The target is a bacterial VWFA domain-containing protein.

Target sequence: MAQLEQTKIVEPFGEVNVFTEDNGALRIKATILMKPEVEGAQTGLAIDGSKSMSQLFGGQVAVSSIFGSQANLVEPVAQTIAEYLANFDSDGETSAIYWACGKFGNELQIIGDLDASAAANHSFAAPHNMGTGTKLLPAIQYFTETRFRNCPWGIYLFITDGLIEDLEDVKRYTQQLAREIASGERRFTKLVIIGLGNDFFYRNDKTNERVGADDAEANLLALEQNPEWQKSEAWSALEELDDLDEDEEFGCIRDGQGEIIDLWDHKLASNMNSLEEIFAEVVSRNMIIAPKADIVGSDGSRAEPIDRDSYADGLPALLEFRIPSGCSSFTVKLPDGNQITQPLF

Starting minibinder sequence: MSEASREELERFRRMLQLFLDVFKKLMRELSEAESSGSSSSEIESIEERIKDLKRAFRRYIKDFIQKHRKLIERAKAIAKEFKDLFREVESQ

Computed backbone of the complex, before any changes:
């Protein structure tokens, strides 16, 4: 295996690895970093509308607080995410809702389908009927069953402060989704939970010092110390969802290629660059980033893909193929007439 | 590979080593508590910390790979090395 130095890698490739096989043929493993236009992708954004979210929406603080209401911390995050989703969405619009509304927190309030401009300017105020419970499953099923059951690829984001009442029902349904994807009954689905607010931490029981969930080294030190540090309940809930696809006891389900079906991921809203990385990574590994392509070695021979019959039905973001011995480069020929040549030496 | 990429992979390896070191410490604490007849609540507390450590370990790997897409293959190889070391510690 020889990884090409970054100075030799031609855009838009990210990583290029060359393996010489016993017969001298070259096996190439390469990643493509360009953002794709995903055919048939559908997106949705669900914003937690439970009463615990009141202060995050900029609701009234207690009268004993010196300055009244605070800024709406949800709106800029929701606007940013909805705009990104709409631009990514094949219809140019994202489906937006509030969840955890109503007396039992099991109702939804429909915002509507927002294009990028509408999303960027939408007023994400607190919903009128904020919930005293927080049930996530209805929001998931709105996207996966009611709106977009048959879409080729679905991406649904859920903003919350981390208080989820129906976590066990969500786990069970997630397992069913994974089985449906593995059997081919359902197209690919990605669920992302976004933690918003200051409730994601370890707290020291003696000093009340806090270490945020996004500081890995500080969290490691907190875990090392005997039992002074307590993880917040909100953070534990997000971690349980994110870890389902890696928990072999909870029924990690594999596709026909033996790969784990990775349904859940989580991020803290303060890390907006990480959200873009999640979308780019998920799309680049599992979705076609161009409708087709031809790949040829420097001798003009057609590359032989390893994990599929051809790239005629689509170009994935992770390429693995063989070209004959003696090739000094490969060329990707895109349908718009562009060609990208990657030297191998 | 660039010097910057090499530095990122070295930092990744150092963090995984720190996770492993803490895991070893917690596993020793668990073994000592079990052999000394500690209460079930004390043992459960140590087990919860071990569970949380494993979660943090997995999330750190996932986040690194997502952030450093140009290093996926090397990062996965390093992660596998440390996942195997975790299993070795558990089997002792």
């Amino acid at each position: 295996m020889a990884q090409l130095e970054q100075t030799k890698i031609v855009e838009p490739f990210g990583e290029v690895n060359v393996f010489t096989e016993d017969n001298g043929a070259l096996r190439i493993k390469a990643t493509i970093l360009m953002k794709p236009e995903v055919e048939g992708a559908q997106t949705g954004l669900a914003i937690d509308g439970s009463k615990s979210m009141s202060q995050l929406f900029g609701g009234q603080v207690a009268v004993s607080s010196i300055f009244g209401s605070q800024a709406n911390l949800v709106e800029p995050v929701a606007q940013t995410i909805a705009e990104y989703l709409a631009n990514f969405d094949s219809d140019g619009e994202t489906s937006a809702i509030y969840w955890a509304c109503g007396k039992f927190g099991n109702e939804l309030q429909i915002i509507g389908d927002l294009d990028a401009s509408a999303a960027a300017n939408h007023s994400f105020a607190a919903p009128h009927n904020m919930g005293t419970g927080t049930k996530l499953l209805p929001a998931i099923q709105y996207f996966t069953e009611t709106r977009f059951r048959n879409c080729p690829w679905g991406i649904y984001l859920f903003i919350t402060d981390g208080l989820i009442e129906d976590l066990e029902d969500v786990k069970r349904y997630t397992q069913q989704l994974a089985r449906e994807i593995a059997s081919g009954e359902r197209r690919f689905t990605k669920l992302v939970i976004i933690g918003l607010g200051n409730d994601f931490f370890y707290r020291n029981d003696k000093t009340n010092e806090r270490v945020g969930a996004d500081d890995a080294e500080a969290n490691l030190l907190a875990l090392e110390q005997n039992p002074e540090w307590q993880k917040s309940e909100a953070w534990s809930a997000l971690e349980e969802l994110d870890d389902l696809d890696e928990d072999e006891e909870f029924g990690c389900i594999r596709d026909g290629q033996g790969e784990i079906i990775d349904l859940w991921d989580h991020k803290l809203a303060s890390n907006m660059n990480s959200l873009e990385e999640i979308f780019a990574e998920v799309v680049s590994r599992n979705m076609i980033i161009a409708p087709k392509a031809d790949i040829v070695g420097s001798d003009g021979s057609r590359a032989e893909p390893i994990d599929r019959d051809s790239y005629a039905d689509g170009l994935p973001a992770l390429l693995e193929f063989r070209i004959p011995s003696g090739c000094s480069s490969f060329t990707v020929k895109l349908p718009d007439g562009n060609q990208i040549t990657q030297p191998l030496f | 590979m660039s010097e910057a990429s090499r530095e990122e992979l070295e930092r990744f390896r150092r963090m995984l080593q720190l996770f492993l070191d803490v895991f070893k410490k917690l596993m020793r604490e668990l073994s000592e508590a079990e052999s000394s007849g500690s209460s079930s609540s004390e043992i459960e507390s140590i087990e919860e910390r071990i569970k949380d450590l494993k979660r943090a370990f997995r999330r750190y790997i996932k986040d690194f790979i997502q952030k450093h897409r140009k290093l996926i293959e090397r990062a996965k190889a390093i992660a596998k090395e440390f996942k195997d070391l975790f299993r070795e510690v558990e089997s002792q």

All structures and binding effects described here are predicted by computation, and none has been measured.

## Mutant 1: F19I

The template, meaning the best binder so far, is at first the starting sequence. Its Phe19, in helix 1, rests against target Leu220. Owing to F19I, the predicted complex weakens sharply, and the template stays. No reliable pose emerges. The smaller, β-branched isoleucine may fill this space poorly with its present neighbors.

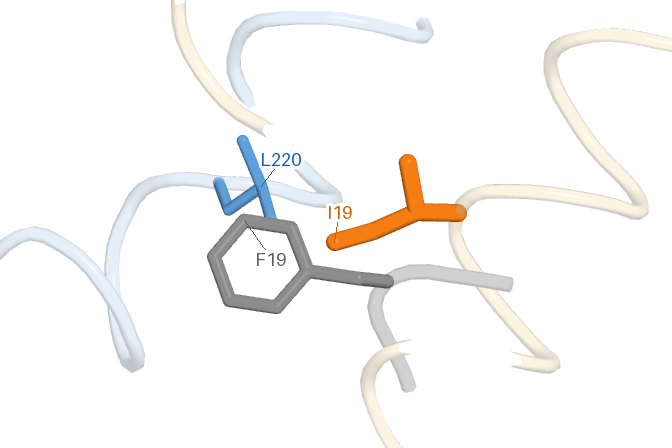
F19I beside target Leu220, with the old side chain gray, the new one orange and target residues blue. Here and below, any dashes link polar atoms that lie close in one sampled model; only those that persist from model to model count as bonds in the text.

## Mutant 2: R69L

Binder Arg69, in the loop after helix 2, touches target Leu33 and Ala280 and hydrogen-bonds to Ser284. Against the template, R69L is predicted to bind better, and it is kept. Leucine gives up the hydrogen bond, retains both other contacts and adds target Glu281. This largely nonpolar patch probably suits an uncharged side chain.

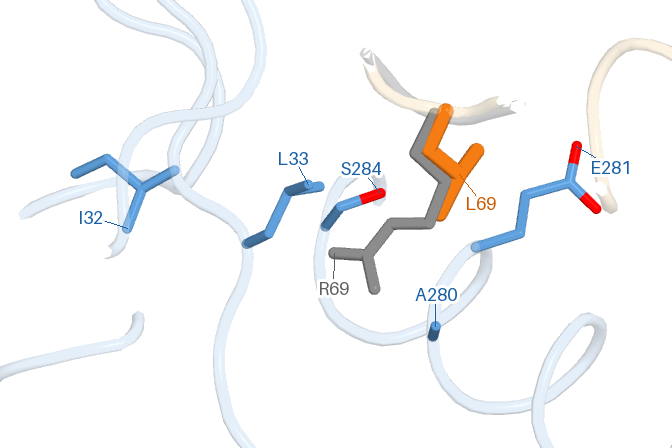
R69L with target Leu33, Ala280, Glu281 and Ser284.

## Mutant 3: R55L + K70H

Binder Arg55, in helix 2, forms salt bridges with target Glu239 and Asp243, while loop residue Lys70 touches target Gly14 and Leu33. Introduce both swaps and predicted binding declines steeply. The pose becomes uncertain. Leucine cannot pair with acids, a plausible cause, though histidine may also contribute.

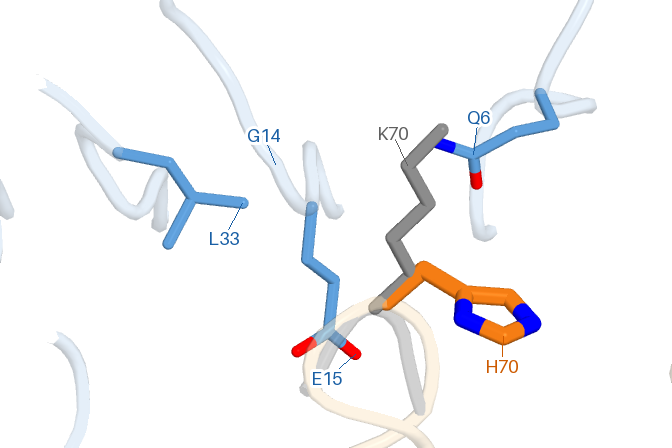
K70H with target Gln6, Gly14, Glu15 and Leu33.

## Mutant 4: R55H + Q66K

Binder Arg55 bridges its two acids, and Gln66, late in helix 2, hydrogen-bonds to target Asp265, Lys267 and Glu281. With these swaps, the modelled complex weakens. His55 hydrogen-bonds to target Asp243 but makes no salt bridge. Lys66 pairs with target Asp265 and Glu281 but loses Lys267, a like charge. Either loss could matter.

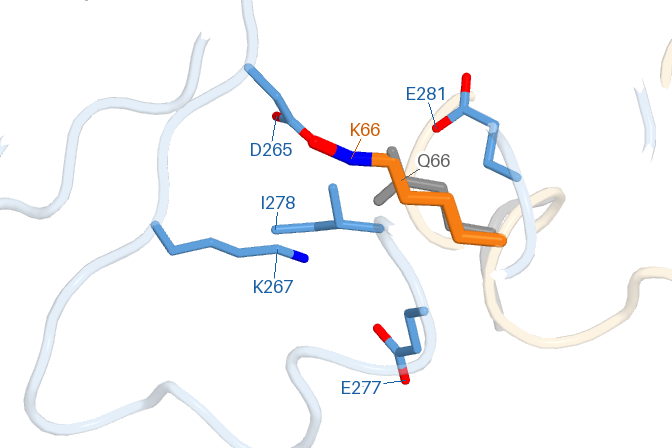
Q66K with target Asp265, Lys267 and Glu281.

## Mutant 5: S45A + A56L

Both positions lie in binder helix 2. Ser45 has no lasting contact, and Ala56 only grazes target Ala216 and Asn219. This mutant's predicted binding is much better, and it becomes the template. Leu56 settles against target Asn219, while Ala45 stays clear. Leucine may fill a gap and alanine may steady the helix, but their contributions cannot be separated.

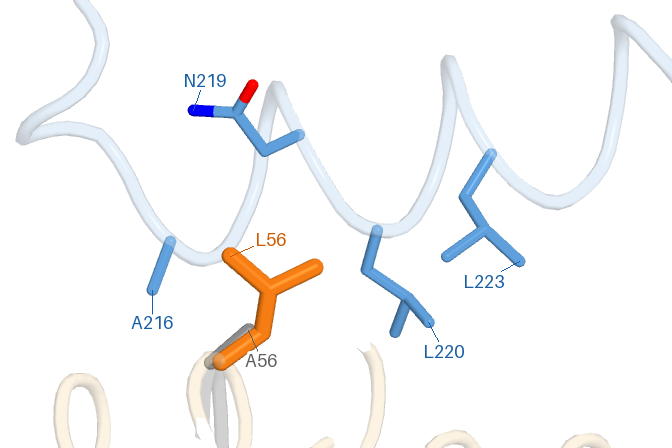
A56L with target Ala216, Asn219, Leu220 and Leu223.

## Mutant 6: R55L + I72R

Binder Arg55 now touches target Glu239 and pairs with Asp243, while Ile72, in helix 3, makes no regular contact. Make both swaps and the prediction is a decline in binding. Leu55 merely leans on target Asp243. Arg72 gains a salt bridge to target Glu281, which apparently does not make up for the lost one.

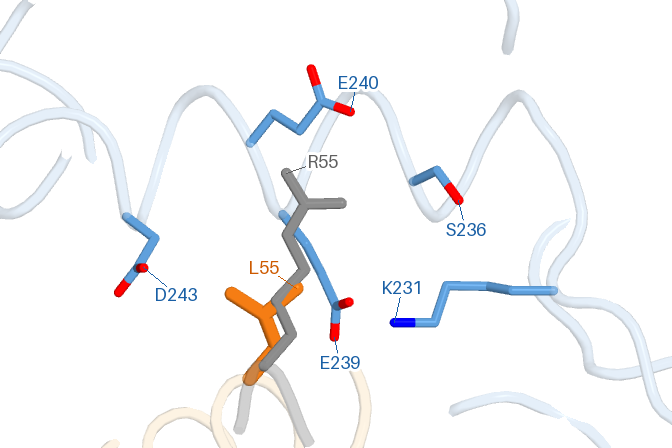
R55L with target Lys231, Glu239 and Asp243.

## Mutant 7: K62D + K67I + E73S

In binder helix 2, Lys62 pairs with target Asp242, Asp262 and Asp265, and Lys67 touches target Glu277. In helix 3, Glu73 pairs with target Lys29. Owing to these swaps, the predicted complex weakens greatly. No dependable pose remains. Putting aspartate among three target aspartates is the likeliest problem, although it is not tested alone.

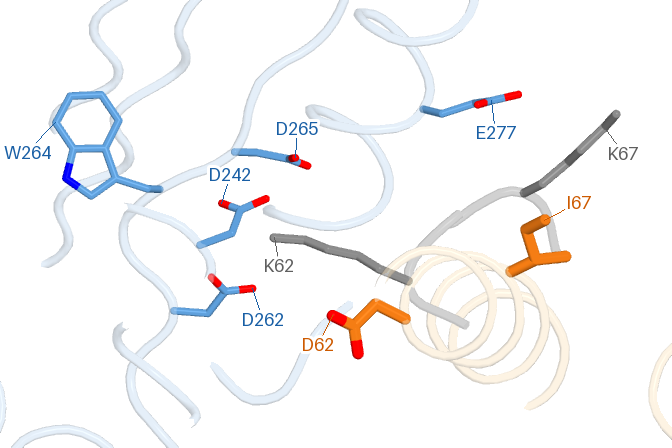
K62D and K67I, laid onto the earlier design's pose, with target Asp242, Asp262, Asp265 and Glu277.

## Mutant 8: M15F + L20Y

In binder helix 1, Met15 touches target Glu217 and Leu20 is out of contact. Compared with the template, the pair is predicted to bind much worse. Phe15 adds target Ala216, and Tyr20 stays off the target, so the contacts do not explain the drop. Tyrosine might disturb the binder's own fold.

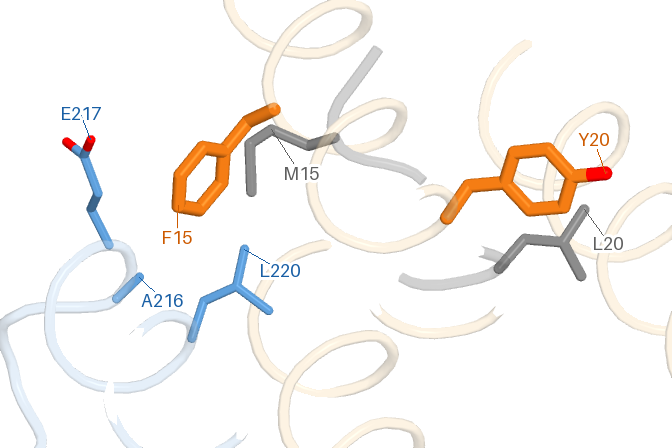
M15F and L20Y with target Ala216, Glu217 and Leu220.

## Mutant 9: E42V + K70H

Binder Glu42, in helix 2, makes no sustained contact, while Lys70 now hydrogen-bonds to target Gln6 and touches Leu33. Introduce the pair and computed binding falls. His70 only brushes target Gln3, Gly14 and Glu15, and Val42 remains clear. Histidine's shorter reach or valine's poor fit to helices could be responsible.

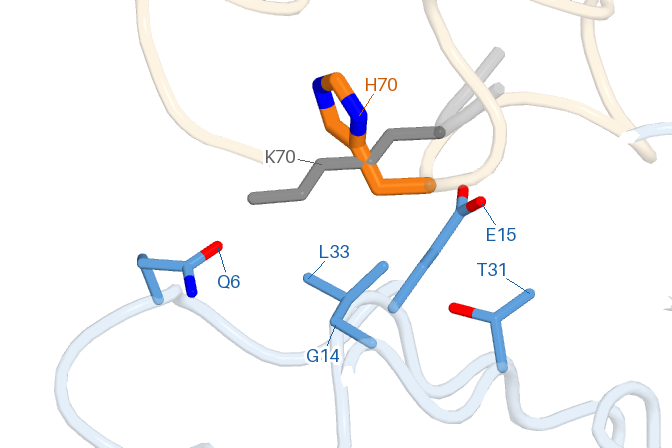
K70H with target Gln6, Gly14, Glu15 and Leu33.

## Mutant 10: R11H + L56Y + Q66S

Binder Arg11, in helix 1, is out of contact, Leu56 meets target Asn219, and Gln66 holds its three hydrogen bonds. With all three swapped, the modelled complex weakens markedly. His11 stays clear, Tyr56 adds target Ala216, and Ser66 loses the hydrogen bonds. Serine is probably too short, and tyrosine may be too bulky.

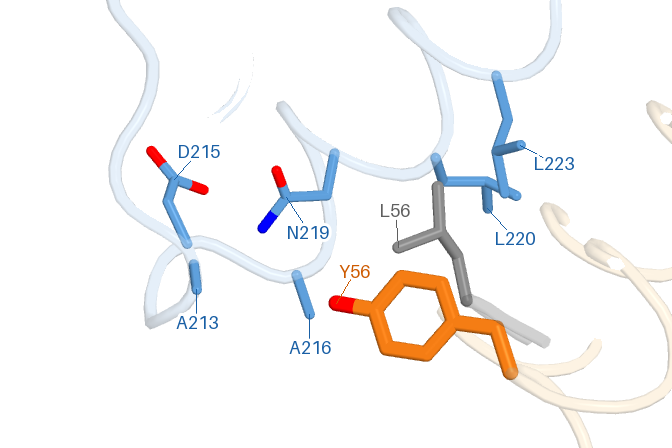
L56Y with target Ala216, Asn219, Leu220 and Leu223.

## Mutant 11: M15F + F19I + I72R

Binder Met15 touches target Glu217, Phe19 touches target Leu220, and Ile72 has no regular partner. The triple mutant is predicted to bind better and becomes the template. Phe15 spans target Ala216, Glu217 and Leu220. Ile19 keeps Leu220, which binder Leu56 now reaches too. Arg72 sits near target Arg285, hardly an obvious benefit.

Each of these swaps appeared earlier in a losing mutant, so context matters. Positions 15 and 19 are one helical turn apart, and a larger residue at one may complement a smaller one at the other.

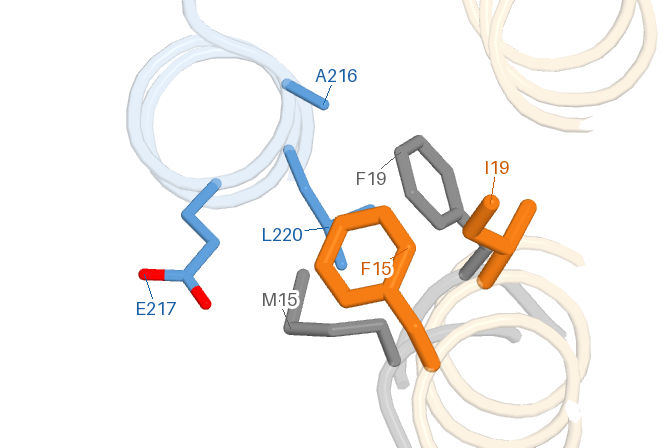
M15F and F19I with target Ala216, Glu217 and Leu220.

## Mutant 12: L26W

Binder Leu26, in helix 1, just grazes target Leu223. Introduce L26W and predicted binding drops sharply. Tryptophan reaches target Leu223 and Glu224, but binder Lys25 loses its salt bridge to Glu224, and binder Arg49 its hydrogen bond to the Leu223 backbone. The large ring seems to displace useful neighbors.

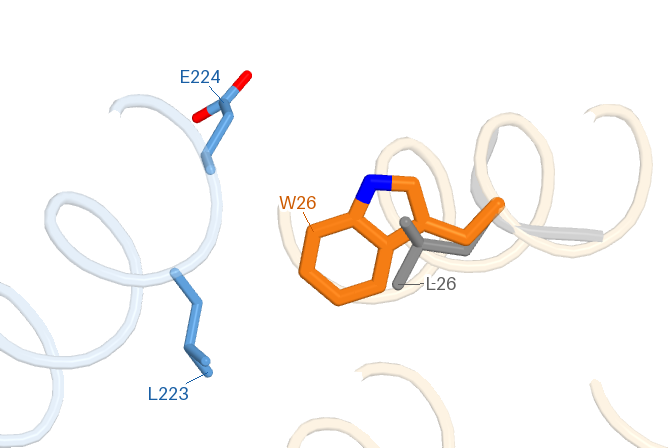
L26W with target Leu223 and Glu224, the old binder laid onto the new pose.

## Mutant 13: L18I

Binder Leu18, in helix 1, lightly touches target Leu220. Owing to L18I, the computed complex weakens greatly. Isoleucine's own contacts remain faint, but binder Phe15, Val22 and Lys25 lose contact with target Ala216, Leu220 and Glu224, respectively. Branching near the backbone may shift the helix, at a cost that new bonds to target Glu217 do not cover.

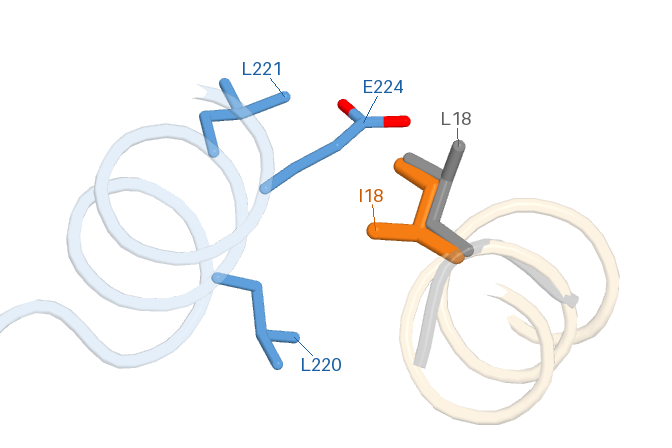
L18I with target Leu220, Leu221 and Glu224, the old binder laid onto the new pose.

## Mutant 14: R49K + K70T + R74S

Binder Arg49, in helix 2, hydrogen-bonds to the backbone of target Leu223 and Glu224. Lys70 and helix 3's Arg74 have no lasting partners in this template. The mutant's predicted binding is worse. Thr70 meets target Gly14 and Leu33, and Ser74 bonds to target Gln3 and Glu15, but Lys49 loses both backbone bonds. Arginine's broad guanidinium group probably matters beyond its charge.

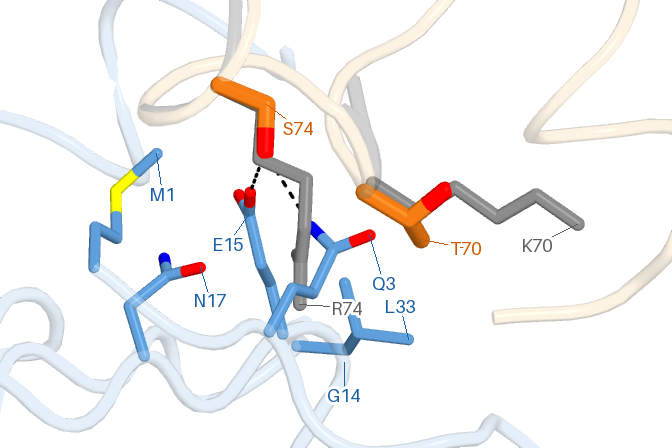
K70T and R74S with target Gln3, Gly14, Glu15 and Leu33, the old binder laid onto the new pose.

## Mutant 15: Q66H

Binder Gln66 hydrogen-bonds to target Asp265, Lys267 and Glu281. Swap in histidine and binding is expected to decline. His66 rests against target Glu281 with none of those bonds. Glutamine's flexible amide can donate to acids while accepting from lysine, an arrangement the rigid ring apparently cannot match.

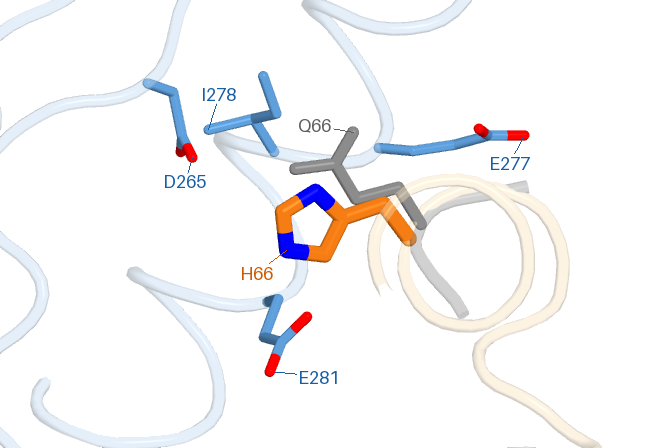
Q66H with target Asp265, Glu277 and Glu281, the old binder laid onto the new pose.

## Mutant 16: F15M + R55S + Q66L

Binder Phe15 covers target Ala216, Glu217 and Leu220, Arg55 pairs with target Glu239 and Asp243, and Gln66 holds its polar network. With these swaps, the predicted complex weakens severely. Met15 keeps the same partners, but Ser55 manages only a hydrogen bond to target Asp243, and Leu66 simply touches target Glu281. The polar losses are the likelier cause.

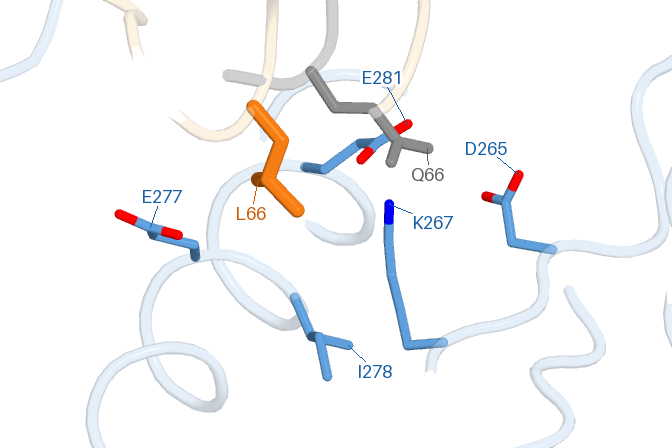
Q66L with target Asp265, Lys267 and Glu281.

## Mutant 17: V22Q

Binder Val22, in helix 1, sits against target Leu220 and Glu224. Against the template, V22Q is predicted to bind much worse. Glutamine keeps both partners, but binder Lys25 loses its salt bridge to target Glu224. A longer, polar side chain probably crowds this snug spot.

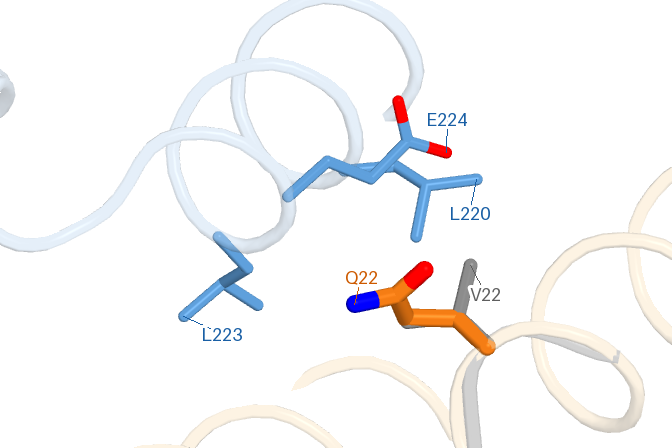
V22Q with target Leu220, Leu223 and Glu224, the old binder laid onto the new pose.

## What this target wants

The best design is mutant 11, carrying M15F + F19I + S45A + A56L + R69L + I72R. It has a confidently modelled interface and is predicted to bind much better than the starting binder.

Final sequence: MSEASREELERFRRFLQLILDVFKKLMRELSEAESSGSSSSEIEAIEERIKDLKRLFRRYIKDFIQKHLKLRERAKAIAKEFKDLFREVESQ

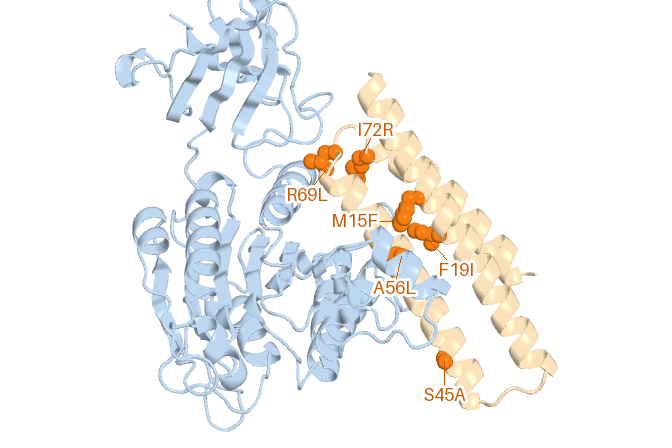
The final complex, with the target pale blue, the binder pale orange and side chains that differ from the start as orange spheres.

The predictions favor closely fitted nonpolar side chains along the target helix bearing Ala216, Leu220 and Leu223. Binder Phe15, Ile19, Val22, Leu53 and Leu56 supply them, with positions 15 and 19 best considered together. Binder Leu69 covers a separate spot at target Ala280.

Around this core, they favor long, positive binder residues: Lys25 at target Glu224, Arg55 at Glu239 and Asp243, and Lys62 at Asp262 and Asp265. Binder Arg49 bonds to the target backbone, and Gln66 serves both donors and acceptors. The evidence for positions 49, 55 and 62 comes from combined swaps, and Lys25 is never swapped itself.

The predictions discourage an acid at binder position 62, loss of arginine at 49 or 55, and replacement of Gln66. They also disfavor β-branching at 18, a longer polar residue at 22 and a large ring at 26, where a new contact can cost more than it adds.